# Charge and packing at a nanobody interface with an S4 domain

The site considered here, on an RNA-binding S4 domain-containing protein from Alphaproteobacteria, poses a mixed chemical problem. Flexible, positively charged arginines lie beside β-strands bearing aliphatic side chains and loops with exposed backbone. A binder must cover this surface while compensating its polar groups for the water they lose.

The target sequence is: MVADGREAQRLDAWLWCARLRKTRADCAKLVEAGVVRINRLPTDKPHARVRPGDVLTIAQGRGETGRIAVWRVVALAERRGPAAEAQALYEDLSGTG

The starting binder, a 118-residue nanobody (VHH), is: QVQLQESGGGLVQPGGSLRLSCAASGSDADVFLMGWYRQVPGKERELVATIWDDGFTFFADSARGRFTISRGNAKNTVYLQMNNLKPEDTAVYYCWSLYDDGGIEGTWGQGTQVTVSS

The two are predicted to dock like this:
Amino acid sequence: MVADGREAQRLDAWLWCARLRKTRADCAKLVEAGVVRINRLPTDKPHARVRPGDVLTIAQGRGETGRIAVWRVVALAERRGPAAEAQALYEDLSGTG
Amino acid sequence: QVQLQESGGGLVQPGGSLRLSCAASGSDADVFLMGWYRQVPGKERELVATIWDDGFTFFADSARGRFTISRGNAKNTVYLQMNNLKPEDTAVYYCWSLYDDGGIEGTWGQGTQVTVSS
């Protein structure tokens, strides 16, 4: 278990540890823009609770190309580690990488 | 398992229009997100547009304002109306969906070619 001490974690913190954006503040801004859903339900609260098994859908990217990330939460995180550690926090369900 | 079948691609002149369709079948799963990606040879698939079962849509900037996306009444069909097509819209268009059959899964269609040439 990568993060087994807690059942839930703040969405903005988890996203930052998963390396969605460089800073936690940028992760929080993304959530506040309403582009994240937890288990299909939209949220704009950076403090929304995330648990192992949750599926996040994240509309990301601007300009000519956009993306929707579909991540199943595998584990909660205690720190923002290297990219390989961050990638172990989730399973990518989109199949596009 | 949900399977996706695209249709409606073809050859069109710049400024023209096409309507793509995608039908989901093969399961009673709850198909809650449908959408379109496109791929030019040698490049990664890129998002075009998506529509959620609650009606929310998300568009890539290149599609915003020119394309519209809608779902059929039964929620198992998605349509992409493409207007004012440009040569850079030439690509294979893939339907993509998320569905819930006791767990959330994603699936892709086989693709349909859209060619915009003068």

No binder described here has been made or assayed, and all structures and binding outcomes are computed. Residues are numbered sequentially along each chain, not by an antibody convention. Each variant is built from and compared with the current lead, initially the starting nanobody.

## CDR2 and the target's R37 and R40

The first variant combines D54R, W96L and G106V. The binder's D54 forms a salt bridge with target R37, its W96 packs against target I68 and V70, and its G106 grazes target L93. The predicted binding outlook is strongly negative, and no reliable complex emerges. Placing arginine opposite arginine and shrinking a large hydrophobic side chain could both contribute.

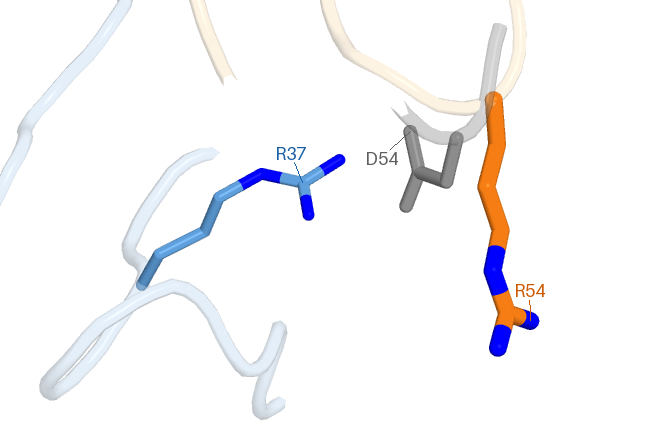
D54R beside target R37, with the old side chain in gray, the new one in orange and target residues in blue. Only one of the repeated predictions is pictured each time, with dashes for its possible hydrogen bonds; the discussion ignores those that don't recur across predictions.

The next variant carries D54W, F56Y and L98E. Besides the D54 salt bridge, it alters binder F56, which only brushes target R37, and binder L98, which rests on target V70. Predicted binding is far lower, with no dependable pose. Tryptophan cannot supply the lost charge, and glutamate would probably be costly to bury against valine.

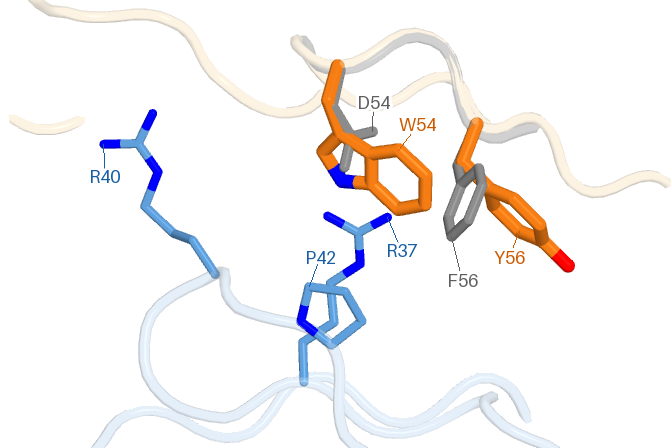
D54W and F56Y near target R37, R40 and P42, with the variant laid onto the earlier design's pose.

M34I, W52F, D54T and F58N again alter D54, along with its aromatic neighbors. Binder W52 lies against target R37 and T57, binder F58 covers target A59 and I68, and binder M34 has no stable contact. If we introduce these mutations, we see much looser predicted binding. The geometry is uncertain, but the variant plausibly gives up too much charge and aromatic surface together.

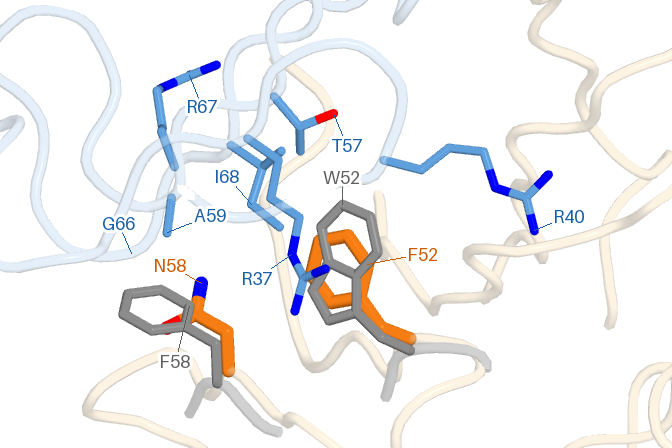
F58N and W52F among target R37, R40, T57, A59 and I68.

D54E, L98I and D100K change the binder's partners for target R37, V70 and R40, respectively, the last through a salt bridge. One would expect this variant to bind far more weakly than the current lead, and it finds no convincing pose. The charge reversal facing R40 is the obvious suspect, so the result says little about the two conservative mutations.

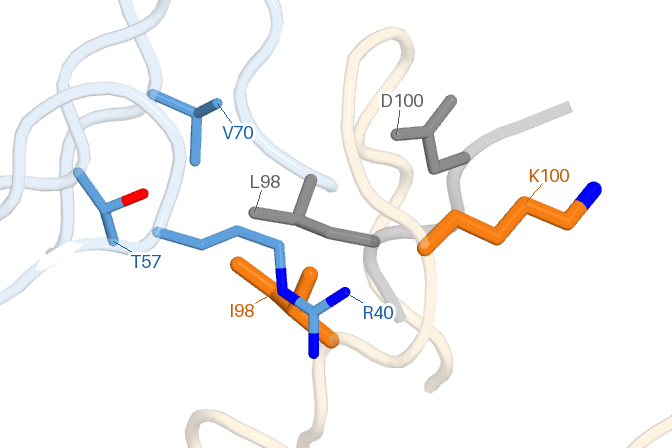
L98I and D100K with target R40, T57 and V70.

D30G, D54W and F58G replace binder D30, which also pairs with target R40, together with the R37 partner and the ring over target A59 and I68. In predicted binding, this is a large step backward. No placement is trustworthy, perhaps because glycine leaves nothing to replace either a carboxylate or a ring.

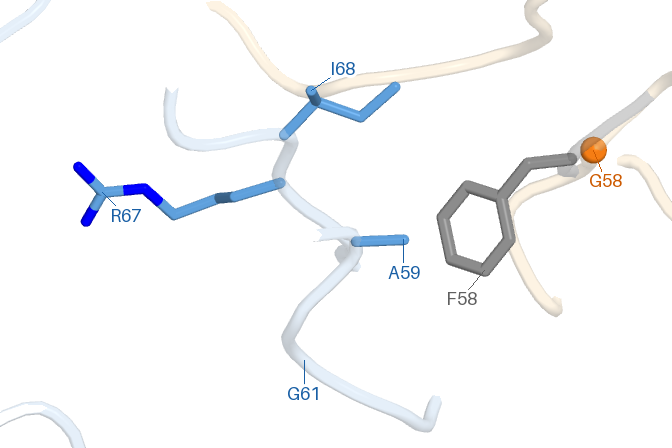
F58G near target A59, G61, R67 and I68, with the variant superposed on the earlier design's pose.

D54T, F56M and D100E alter the salt bridge and light contact at target R37 and the salt bridge at target R40. The modelled outlook is again strongly unfavorable, with no well-defined complex. Since D100E keeps its charge, suspicion falls on D54T. Every variant replacing D54 has fared badly, although none changes it alone.

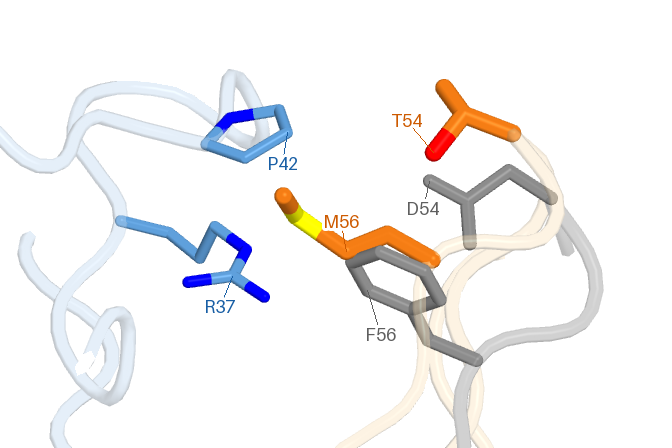
F56M and D54T beside target R37 and P42.

D30S, D53T, F58Y and D100N leave D54 in place. Binder D30, D53 and D100 all form salt bridges with target R40, while F58 sits on target A59 and I68. Computed binding is much lower, and the pose is unresolved. Neutralizing the whole acidic cluster probably removes the attraction to R40, obscuring any effect of the tyrosine.

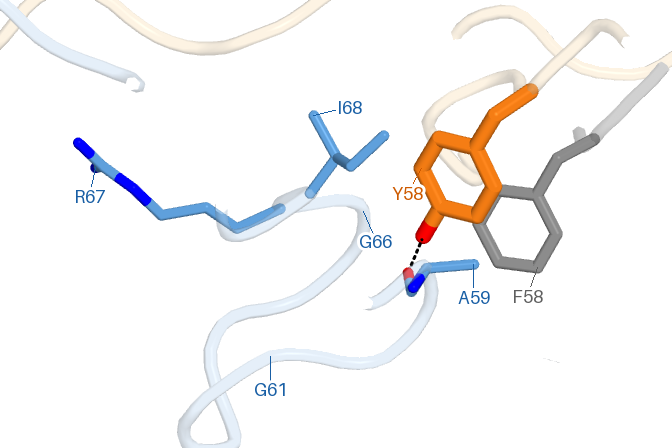
F58Y with target A59, G61, G66, R67 and I68.

## The CDR loops along the target's strands

D101Y and G103R change two CDR3 residues, neither of which touches the target consistently. With these mutations, we see tighter predicted binding, and the variant becomes the current lead. Binder Y101 still makes no lasting contact, and binder R103 comes close to the like-charged target R72. These contacts do not explain the gain.

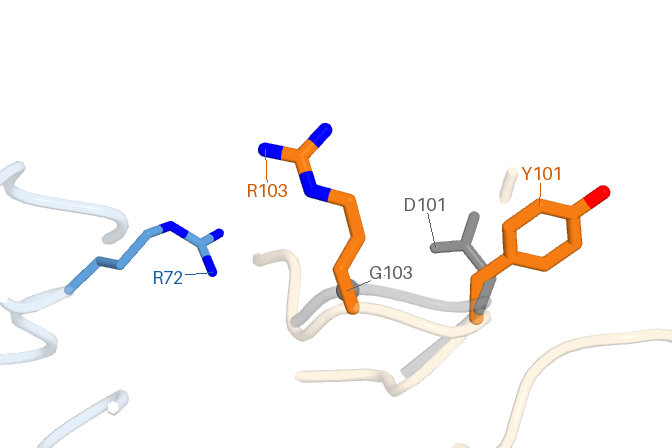
G103R and D101Y near target R72.

From this lead come D30E, F32L, R103Y and I104Y. Binder D30 pairs with target R40 and F32 packs against it. Binder R103 neighbors target R72, while I104 lies on target R40 and V55 and has a backbone hydrogen bond with R72. The variant is expected to bind far more weakly, and the model cannot place it reliably. Losing the ring at 32 or crowding position 104 may be responsible.

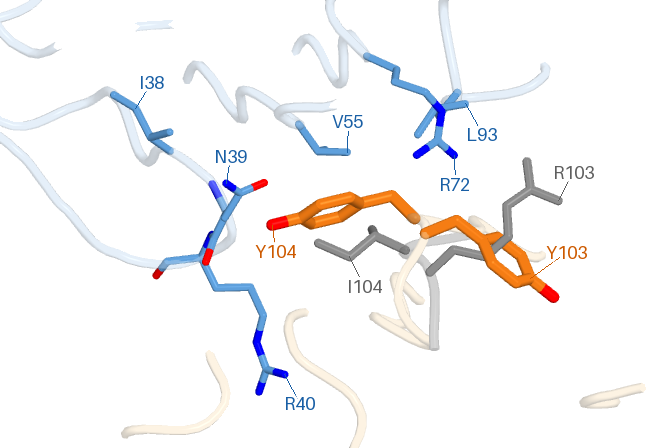
I104Y and R103Y near target R40, V55, R72 and L93, with the variant laid onto the earlier design's pose.

F32G, D53Q, F56W and R103A affect the binder's packing and charge pairing at target R40, its slight touch on target R37 and its approach to target R72. For predicted binding, the set is a major setback, yielding no credible complex. A likely cause is that R40 loses both an aromatic neighbor and an acidic partner.

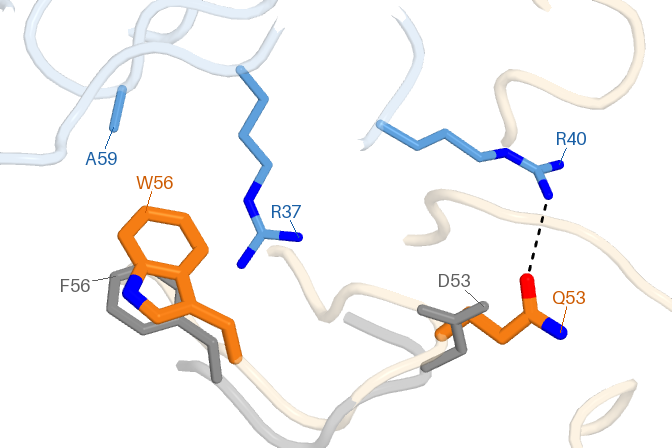
F56W and D53Q beside target R37, R40 and A59.

In W52E, D53E and G106S, the outgoing binder residues respectively pack on target R37 and T57, pair with target R40, and skim target L93. The predicted outlook is positive, and all three mutations pass into the current lead. Binder E52 gives up T57 but forms a salt bridge with R37, and E53 keeps the bridge to R40. Binder S106 packs against L93 and hydrogen-bonds to its backbone. The added polar interactions probably outweigh the lost ring, though their shares cannot be separated.

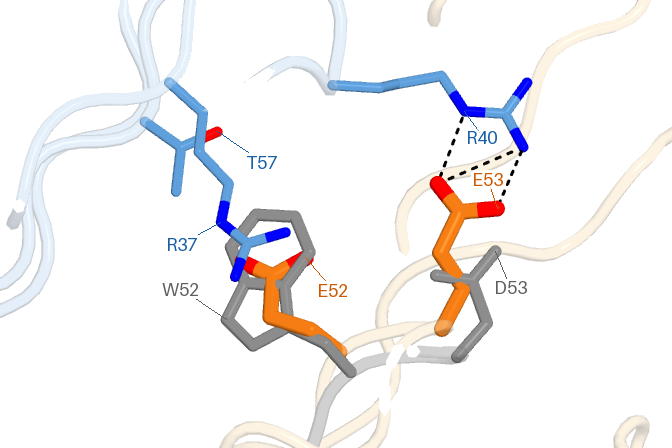
W52E and D53E with target R37, R40 and T57.

D30T, F32V and I104L return to the binder residues around target R40, namely the acid, the ring and the isoleucine that also reaches target V55. Predicted binding is lower, and the lead is unchanged. Binder V32 still touches R40, D100 now packs against it, and L104 keeps the old contacts while adding target N39. T30, however, hardly reaches R40, suggesting that extra packing does not repay the lost salt bridge and smaller side chain at 32.

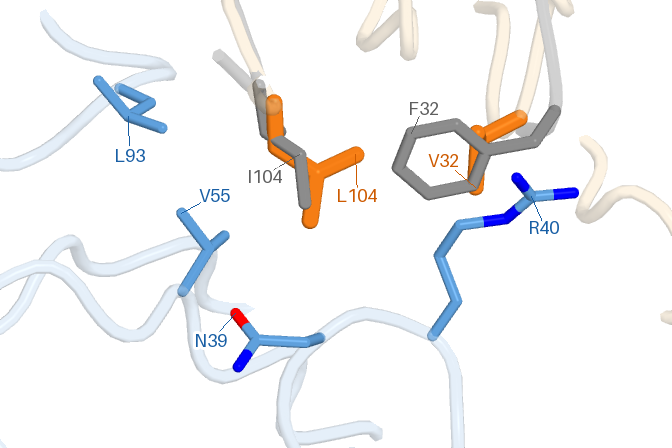
I104L and F32V against target N39, R40, V55 and L93.

F32L, R103K and I104V alter the same packing around target R40 and V55, plus binder R103, which now lies against target R72. On introducing them, we see much looser predicted binding and no settled pose. Each mutation is chemically mild, but together they may remove too much contact surface. Every variant lacking an aromatic residue at 32 has scored behind its lead.

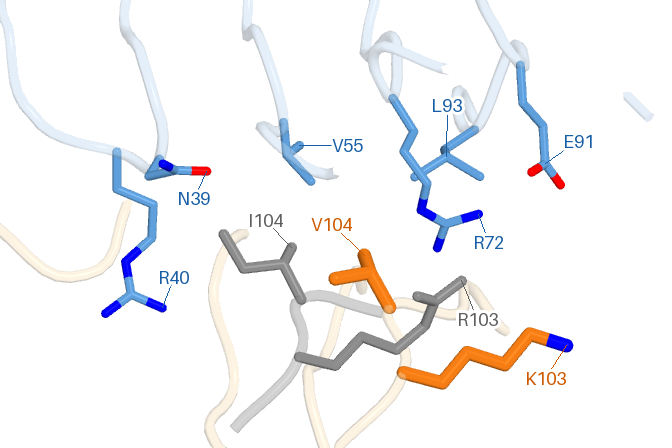
I104V and R103K among target R40, V55, R72, E91 and L93.

L33V, E52W and R103E replace a binder leucine that glances off target T57 and I68, the glutamate paired with target R37, and the arginine beside target R72. One would expect this variant to bind more tightly, and it becomes the current lead. Binder V33 makes no persistent contact, the restored W52 covers R37, T57 and I68, and E103 forms a salt bridge with R72. In the binder's framework, Y37 gains contacts with target R67 and I68, and L47 a backbone hydrogen bond with target G66, while binder F58, D61 and W96 shed some loop contacts. Turning repulsion into attraction at R72 plausibly helps. Position 52 appears to accept either an acid or a broad ring.

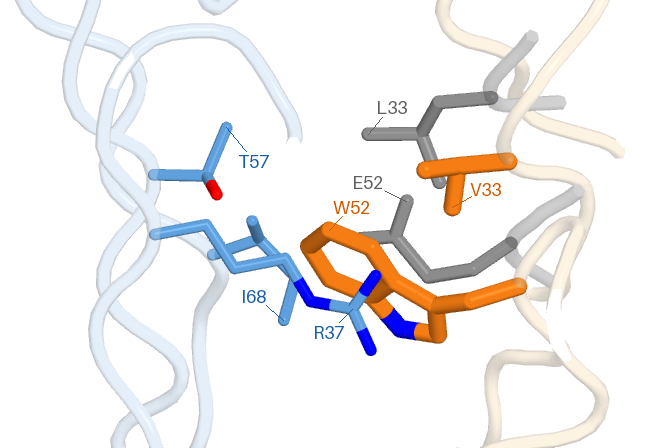
E52W and L33V with target R37, T57 and I68.

## CDR3 and the target's C-terminal segment

D30K, L98S and S106M change the binder's salt bridge to target R40, its packing on target V70, and the serine that now hydrogen-bonds to the backbone of target L93, S94 and G95. In modelled binding, this is a severe step backward, with no reliable arrangement of the chains. Charge reversal, reduced hydrophobic cover and loss of the hydroxyl are all credible causes.

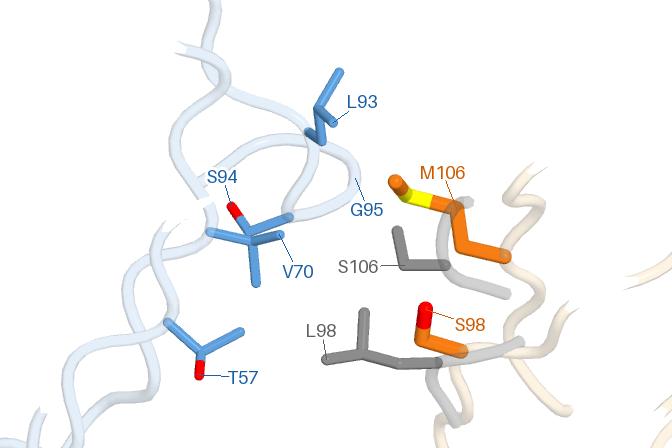
S106M and L98S near target V70, L93, S94 and G95, with the variant superposed on the earlier design's pose.

W96L and L98A both concern the binder's cover over target V70. W96 also packs on target I68 and hydrogen-bonds to the backbone of target S94. The computed outlook is strongly negative. The pose shifts, with binder L96 retaining only I68 and A98 losing steady contact. Binder L47 and W52 slip off I68, while F32, V33 and Y37 find new contacts. Because no charge changes, the result suggests that hydrophobic bulk here, perhaps aided by the indole hydrogen bond, holds the nanobody in position.

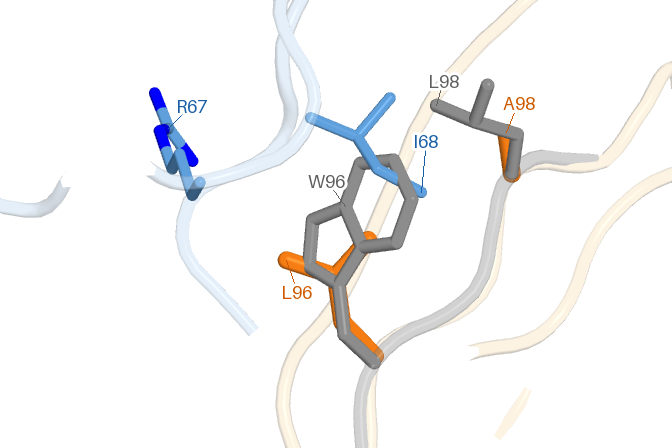
W96L and L98A with target R67 and I68, with the old binder laid onto the new pose.

F32W, E103R, I104T and E105R span CDR1 and CDR3. Binder F32 rests on target R40, E103 pairs with target R72, I104 touches target R40 and V55, and E105 has no regular partner. Predicted binding is higher, and all four mutations are kept. Binder W32 extends across R40 to target T57, T104 lies on target V55 and L93, and R105 remains without a steady contact. R103 now forms a salt bridge with target E91 instead of merely approaching R72. The larger ring and new pairing may both help, although no mutation is isolated.

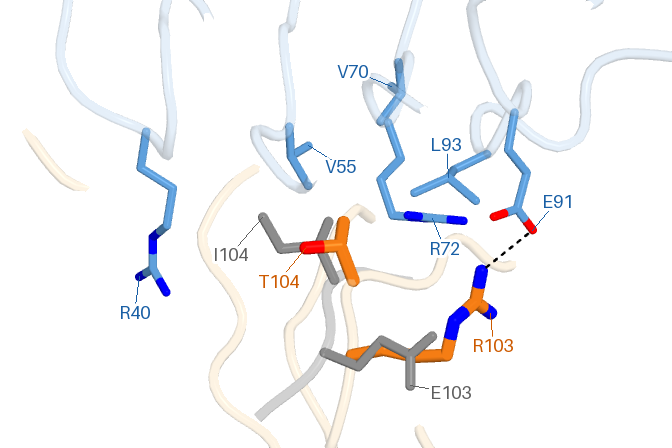
I104T and E103R among target R40, V55, R72, E91 and L93.

## What the target asks of a binder

This last variant is the best overall, with a confidently modelled interface and far better predicted binding than the start. It carries F32W, L33V, D53E, D101Y, G103R, I104T, E105R and G106S.

Its sequence is: QVQLQESGGGLVQPGGSLRLSCAASGSDADVWVMGWYRQVPGKERELVATIWEDGFTFFADSARGRFTISRGNAKNTVYLQMNNLKPEDTAVYYCWSLYDYGRTRSTWGQGTQVTVSS

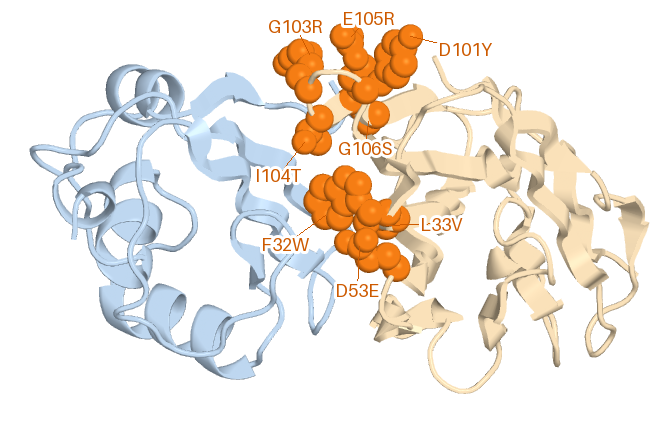
The final complex, with the target in pale blue, the binder in pale orange and side chains that differ from the start as orange spheres.

The predictions favor acids at binder positions 30, 53 and 100 around target R40, and aspartate at 54 opposite target R37. They favor aromatic rings at 32, 52 and 58, spread over these arginines and the neighboring strands, although glutamate also serves at 52. Binder W96 and L98 supply hydrophobic cover for target I68 and V70, with framework Y37, L47 and T50 also engaging I68. Serine at 106 suits the exposed backbone of target L93 to G95, and threonine at 104 fits against V55 and L93. Position 103 can take either charge, with glutamate reaching target R72 or arginine reaching target E91.

The changes to avoid are neutralizing or reversing the acids at 30, 53, 54 and 100, removing the rings at 32 and 58, shrinking 96 and 98, and placing a hydrophobic side chain at 106. Because every variant combines mutations, these predicted preferences are firmer as a pattern than at any single position.